# Exploring a minibinder for a bacterial nucleotidyltransferase family protein

The target is a nucleotidyltransferase family protein from an Elusimicrobiota bacterium.

Target sequence: MDLKHALQELVEGFAAREIDAALIGGFALGALGVPRSTMDIDFLVDGTALEKLESLMSGLGYRKEFATENVSQYLAAGEDGVEVDFIHAFRPVSVKMLKEAITVDIFGGGLKTKVLRPEDIIGLKVQAMVNNPDRKNRDSADIESLAANGSLDWERIAPYYSMFGMEKDFEALKGKYGGKR

Starting binder: MSKLLKKLEKQLKKVVKKINKKIKKTGKSDDKKLFKQLEKIFEKVEKNFGKKEAEKAKKNFYRSINYLV

Every structure here is a computed model, and every binding outcome is a prediction rather than a measurement.

## 1. What do E39→Y and F61→L do?

The binder's E39, in helix 2, has no lasting target contact, while F61, in helix 3, rests against target F66. Predicted binding is essentially unchanged, so the starting sequence remains the working design. Y39 finds no partner either, and L61 still meets F66, suggesting that a smaller hydrophobic side chain can serve there.

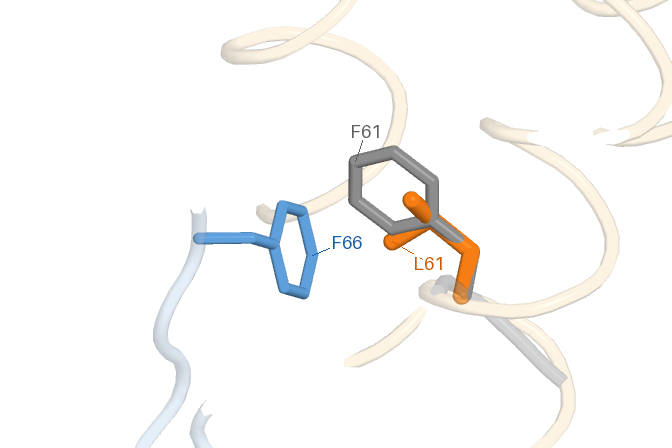
F61→L beside target F66, with the old side chain gray, the new one orange and the target blue. These views use one predicted model apiece and draw its polar contacts as dashes; the discussion ignores those that don't recur across predictions.

## 2. How about K58→L with S64→P?

In helix 3, K58 forms a salt bridge with target D134, and S64 hydrogen-bonds to target T68 and N70. This variant is a far poorer predicted binder, with no reliable placement on the target. Leucine cannot pair with a charge, and proline may distort the helix.

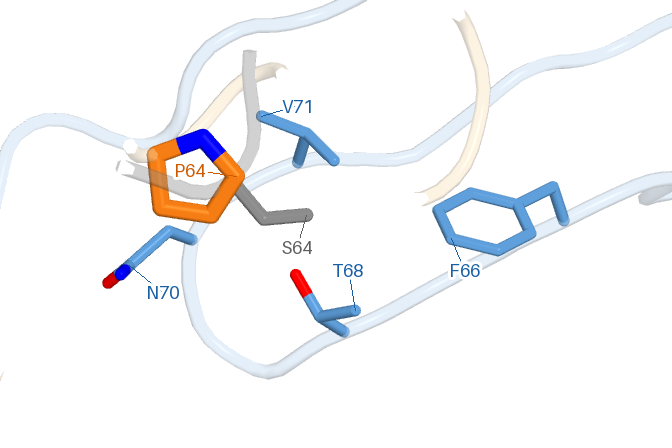
S64→P overlaid on the earlier pose, near target T68 and N70.

## 3. What follows from Y67→Q and V69→T?

Both residues sit in the binder's tail loop and only graze target R91, with Y67 also brushing Q127. The pair is predicted to boost binding and joins the working design.

Q67 hydrogen-bonds to target N131, lies against F164 and makes backbone bonds to R91 and Q127. T69 settles against target I87 and S94, pairing its backbone with those of F90 and R91. Together, the polar replacements seem to seat the tail more closely.

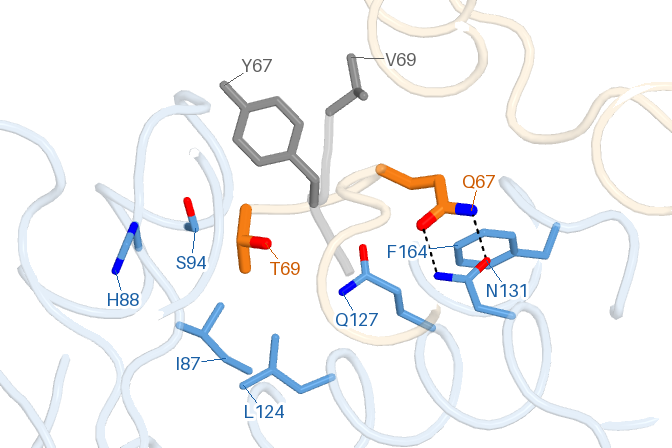
V69→T and Y67→Q near target I87, S94, N131 and F164, with the old binder overlaid on the new pose.

## 4. Where do F35→T and Y62→N lead?

F35, in helix 2, leans on target N131, while Y62, in helix 3, covers N131 and N132. The changes are expected to reduce affinity sharply. N62 keeps both neighbors, but T35 loses contact and the salt bridge to target D134 disappears. Small polar groups probably cover these amides less well than flat rings.

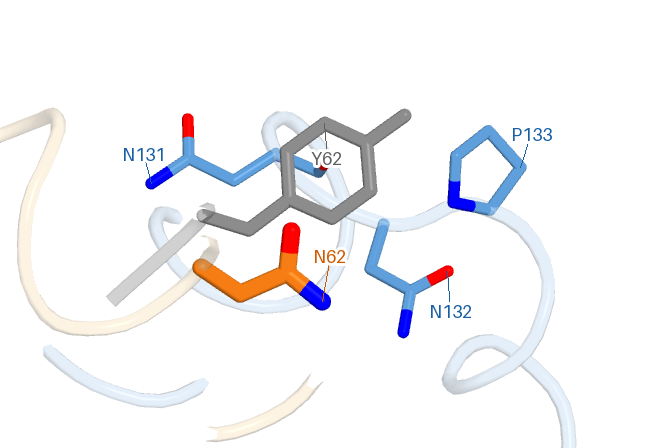
Y62→N beside target N131, N132 and P133.

## 5. What happens with K58→H and Q67→Y?

K58 supplies the salt bridge to target D134, and the tail's Q67 bonds to target N131. The result is a poorer predicted binder. Histidine, shorter and mostly neutral, hardly reaches D134, while Y67 lies across target Q127, V130, N131 and F164 without the N131 hydrogen bond. Broader packing apparently fails to repay the polar losses.

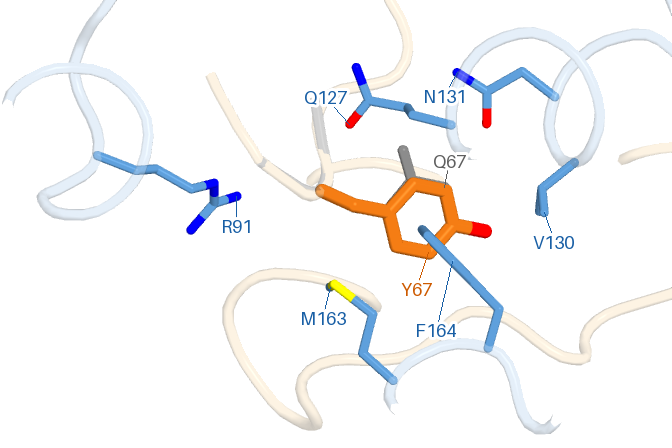
Q67→Y among target Q127, V130, N131 and F164.

## 6. Do K13→L and N20→S matter?

These helix 1 residues only skim target A67 and N70, respectively. Replacing them is predicted to diminish binding greatly. L13 reaches target F66 and S20 has no stable partner, while the binder's F35 and F61 lose their contacts. That hints at a shift in how the binder sits.

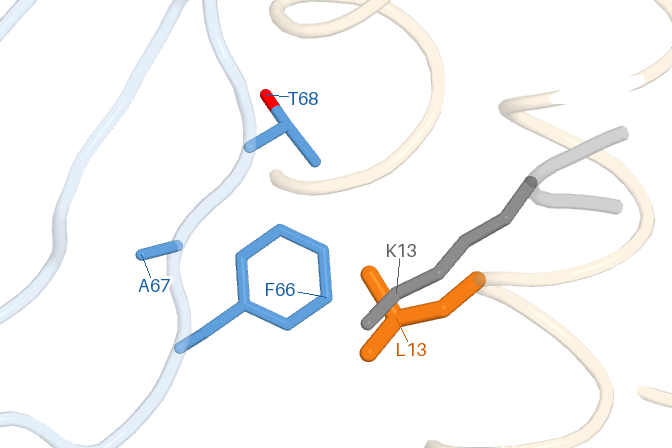
K13→L near target F66, A67 and T68.

## 7. How do F35→T and N66→S fare?

Helix 2's F35 touches target N131, and the tail's N66 hydrogen-bonds to target N70 and, through backbone, R91. This combination is expected to reduce affinity. T35 again loses touch, and S66 makes only glancing contacts, so either change could be responsible.

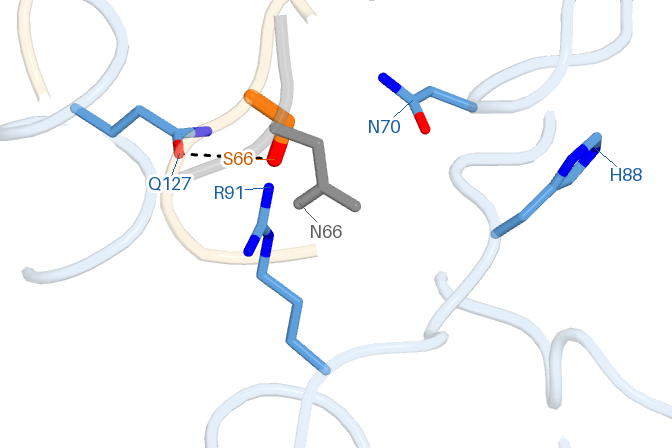
N66→S near target N70, R91 and Q127.

## 8. What comes of K24→E with Q67→G?

K24, in helix 1, grazes target R91, while Q67 engages target N131 and F164. The variant is a poorer predicted binder. E24 gains a salt bridge to R91, but G67 gives up both of those glutamine contacts. A looser tail plausibly outweighs the new charge pair.

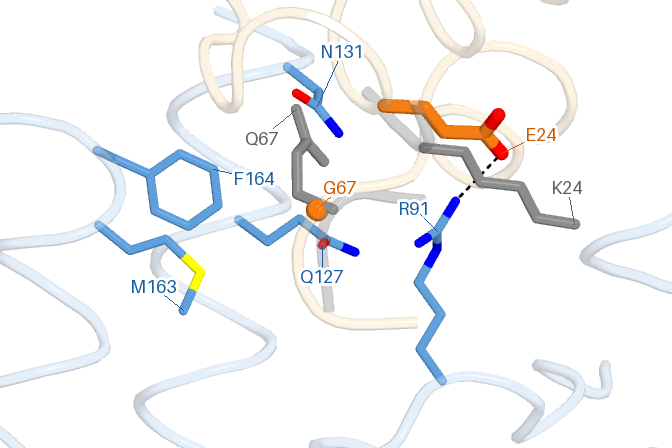
Q67→G and K24→E with target R91, N131 and F164.

## 9. What about K13→R and N60→Q?

Helix 1's K13 brushes target A67, and helix 3's N60 rests on target F66. Together the changes are expected to enhance affinity, and both enter the working design. R13 hydrogen-bonds to the A67 backbone, while Q60 keeps F66 and adds a bond to target Q73. Extra reach may help at either position.

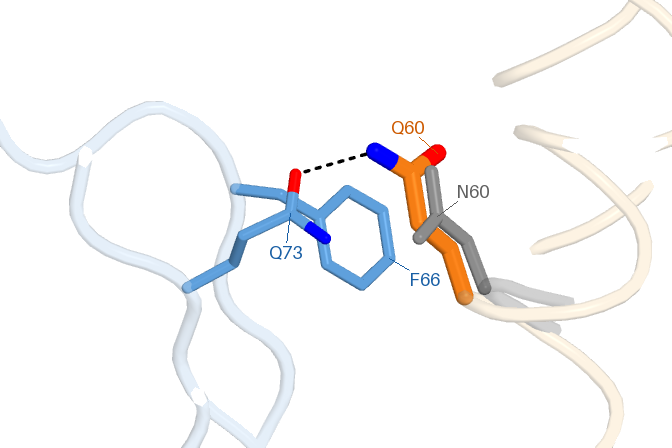
N60→Q beside target F66 and Q73.

## 10. Does S29→Q make a difference?

S29, in the loop after helix 1, scarcely meets target F164. Predicted affinity stays about level, so serine remains. Q29 does settle against F164, but that contact appears to add little.

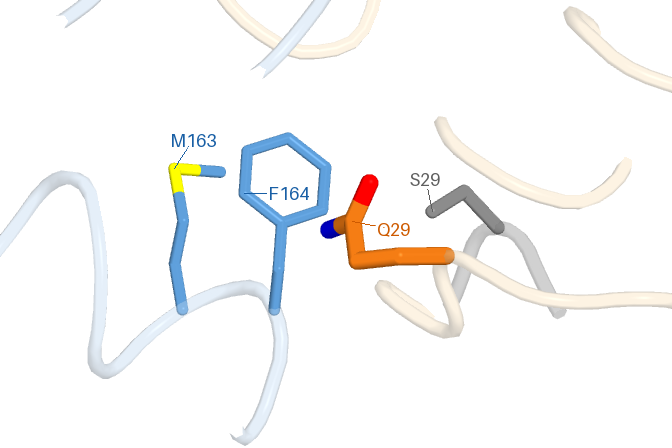
S29→Q near target M163 and F164.

## 11. What if Q67→Y and T69→V restore the original tail?

Q67 bonds to target N131, and T69 makes backbone bonds with target F90, R91 and S94. The reversal is predicted to diminish binding. Much of the packing survives, but the bonds to N131, F90 and S94 go, supporting the idea that this tail depends on hydrogen bonding.

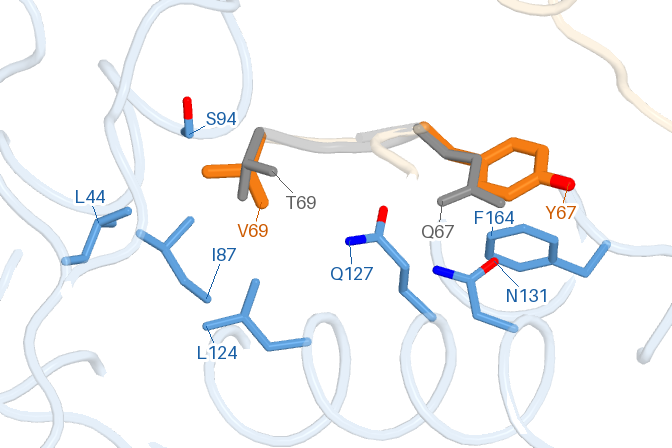
T69→V and Q67→Y among target I87, S94, N131 and F164.

## 12. What does N66→G do alone?

The tail's N66 lies against target N70 and makes a backbone bond to R91. Glycine gives a better predicted binder, which becomes the working design. G66 keeps the R91 bond, T69 gains one to target Q127, and S29 now rests on target F164. Glycine's backbone freedom may let the tail turn with less strain.

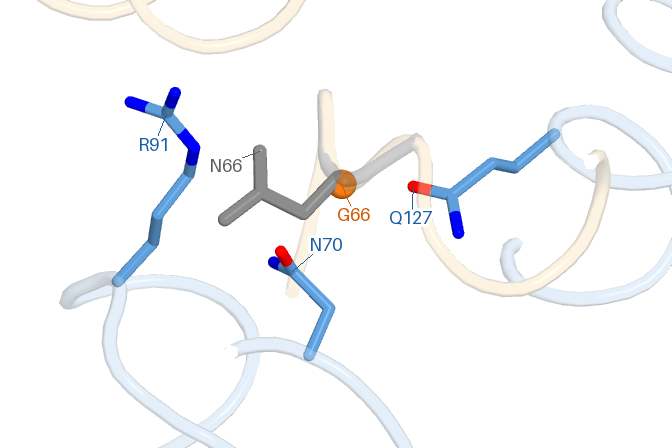
N66→G beside target N70, R91 and Q127.

## 13. How do N20→R and I23→Q play out?

In helix 1, N20 now hydrogen-bonds to target N70, and I23 grazes target R91. A much poorer predicted binder results. Q23 still only skims R91, whereas R20 loses the N70 bond and puts a positive charge near that arginine. Repulsion is a likely contributor.

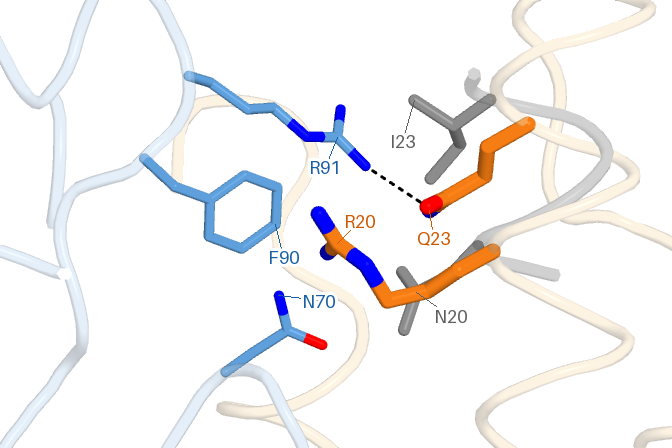
N20→R and I23→Q near target N70, F90 and R91.

## 14. What is the effect of Y62→D with I65→L?

Y62 covers target N131 and N132, and I65, just past helix 3, also contacts N131. The pair is expected to reduce affinity substantially. Both replacements keep those neighbors, and D62 bonds to N132, but the binder's S29 and F35 lose their packing. The original shapes may help hold this region in place.

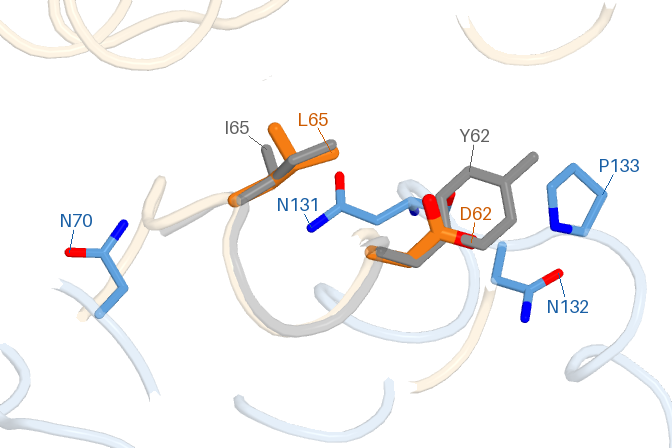
Y62→D and I65→L beside target N131 and N132.

## 15. And F35→L by itself?

F35 presents its ring to target N131 from helix 2. Leucine is predicted to diminish binding. Like threonine earlier, it makes no sustained target contact. This isolated change suggests that the position needs the ring's reach or flat face as well as hydrophobicity.

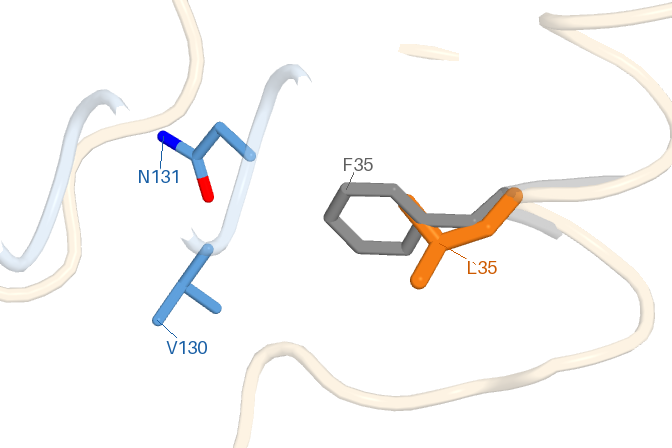
F35→L near target V130 and N131.

## 16. Where do Q60→F and Q67→A take the design?

Helix 3's Q60 hydrogen-bonds to target Q73, and the tail's Q67 to target N131. This variant is a far poorer predicted binder. F60 spreads over target F66, A67, T68, V71 and Q73, and the new alanine still touches target F164, yet both hydrogen bonds vanish. Nonpolar contact again seems a weak substitute.

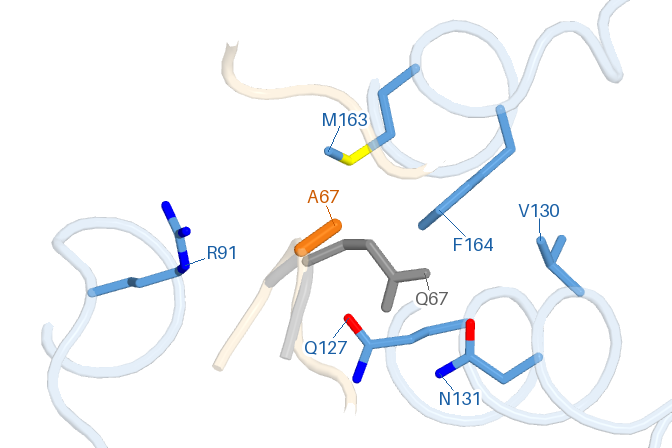
Q67→A among target Q127, N131 and F164.

## 17. What do K24→R and Q60→N bring?

Helix 1's K24 lightly touches target E69 and R91, while Q60 engages target F66 and Q73. The changes are predicted to diminish binding markedly. N60 retains both partners, and R24 forms a salt bridge with E69 but sits near the positive R91. The binder's N20, S29 and F35 lose contacts, so repulsion or a shorter reach at position 60 may shift the fit.

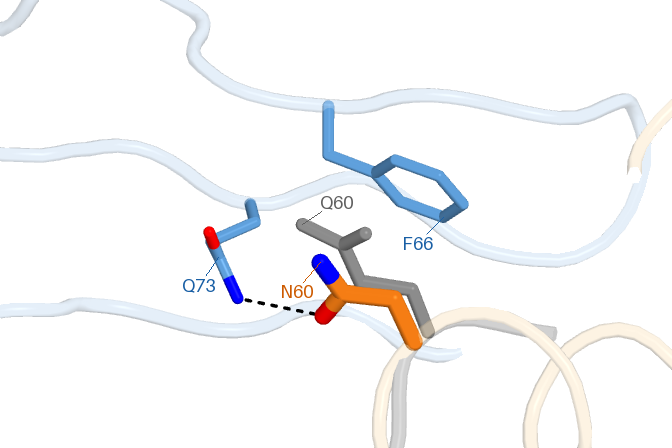
Q60→N beside target F66 and Q73.

## What does this target want from a binder?

The best design carries K13→R, N60→Q, N66→G, Y67→Q and V69→T. It is a far better predicted binder than the start, with a confidently modeled interface.

Final binder: MSKLLKKLEKQLRKVVKKINKKIKKTGKSDDKKLFKQLEKIFEKVEKNFGKKEAEKAKKQFYRSIGQLT

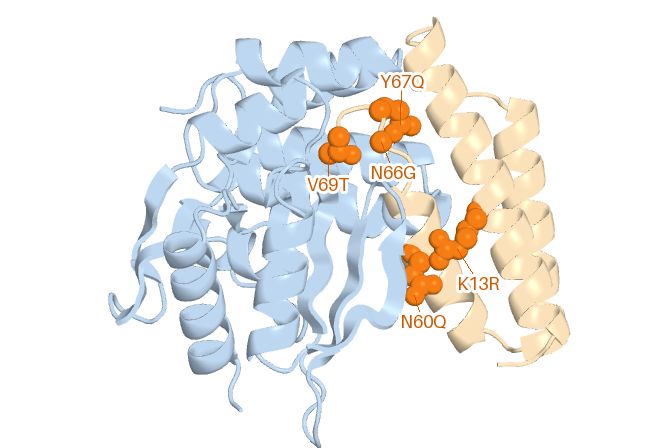
The final complex, with the target pale blue, the binder pale orange and side chains that differ from the start as orange spheres.

The predictions favor a positively charged helix 3 facing the target's acids: binder K58 pairs with D134, K59 with D40, E83 and D85, and R63 with D42 and D85, although K59 and R63 are never varied. They also favor the binder's aromatic F35 and Y62 against target N131, with the cleanest evidence for F35.

In the tail, the preferred pattern is a flexible G66 followed by hydrogen-bonding Q67 and T69, which flank a hydrophobic L68 nestled against target Y160 and M163. The long, polar R13 and Q60 are favored together, reaching target A67 and Q73.

The models argue against proline in helix 3, extra arginines near target R91, and trading hydrogen bonds for bulk, though each warning comes from paired changes.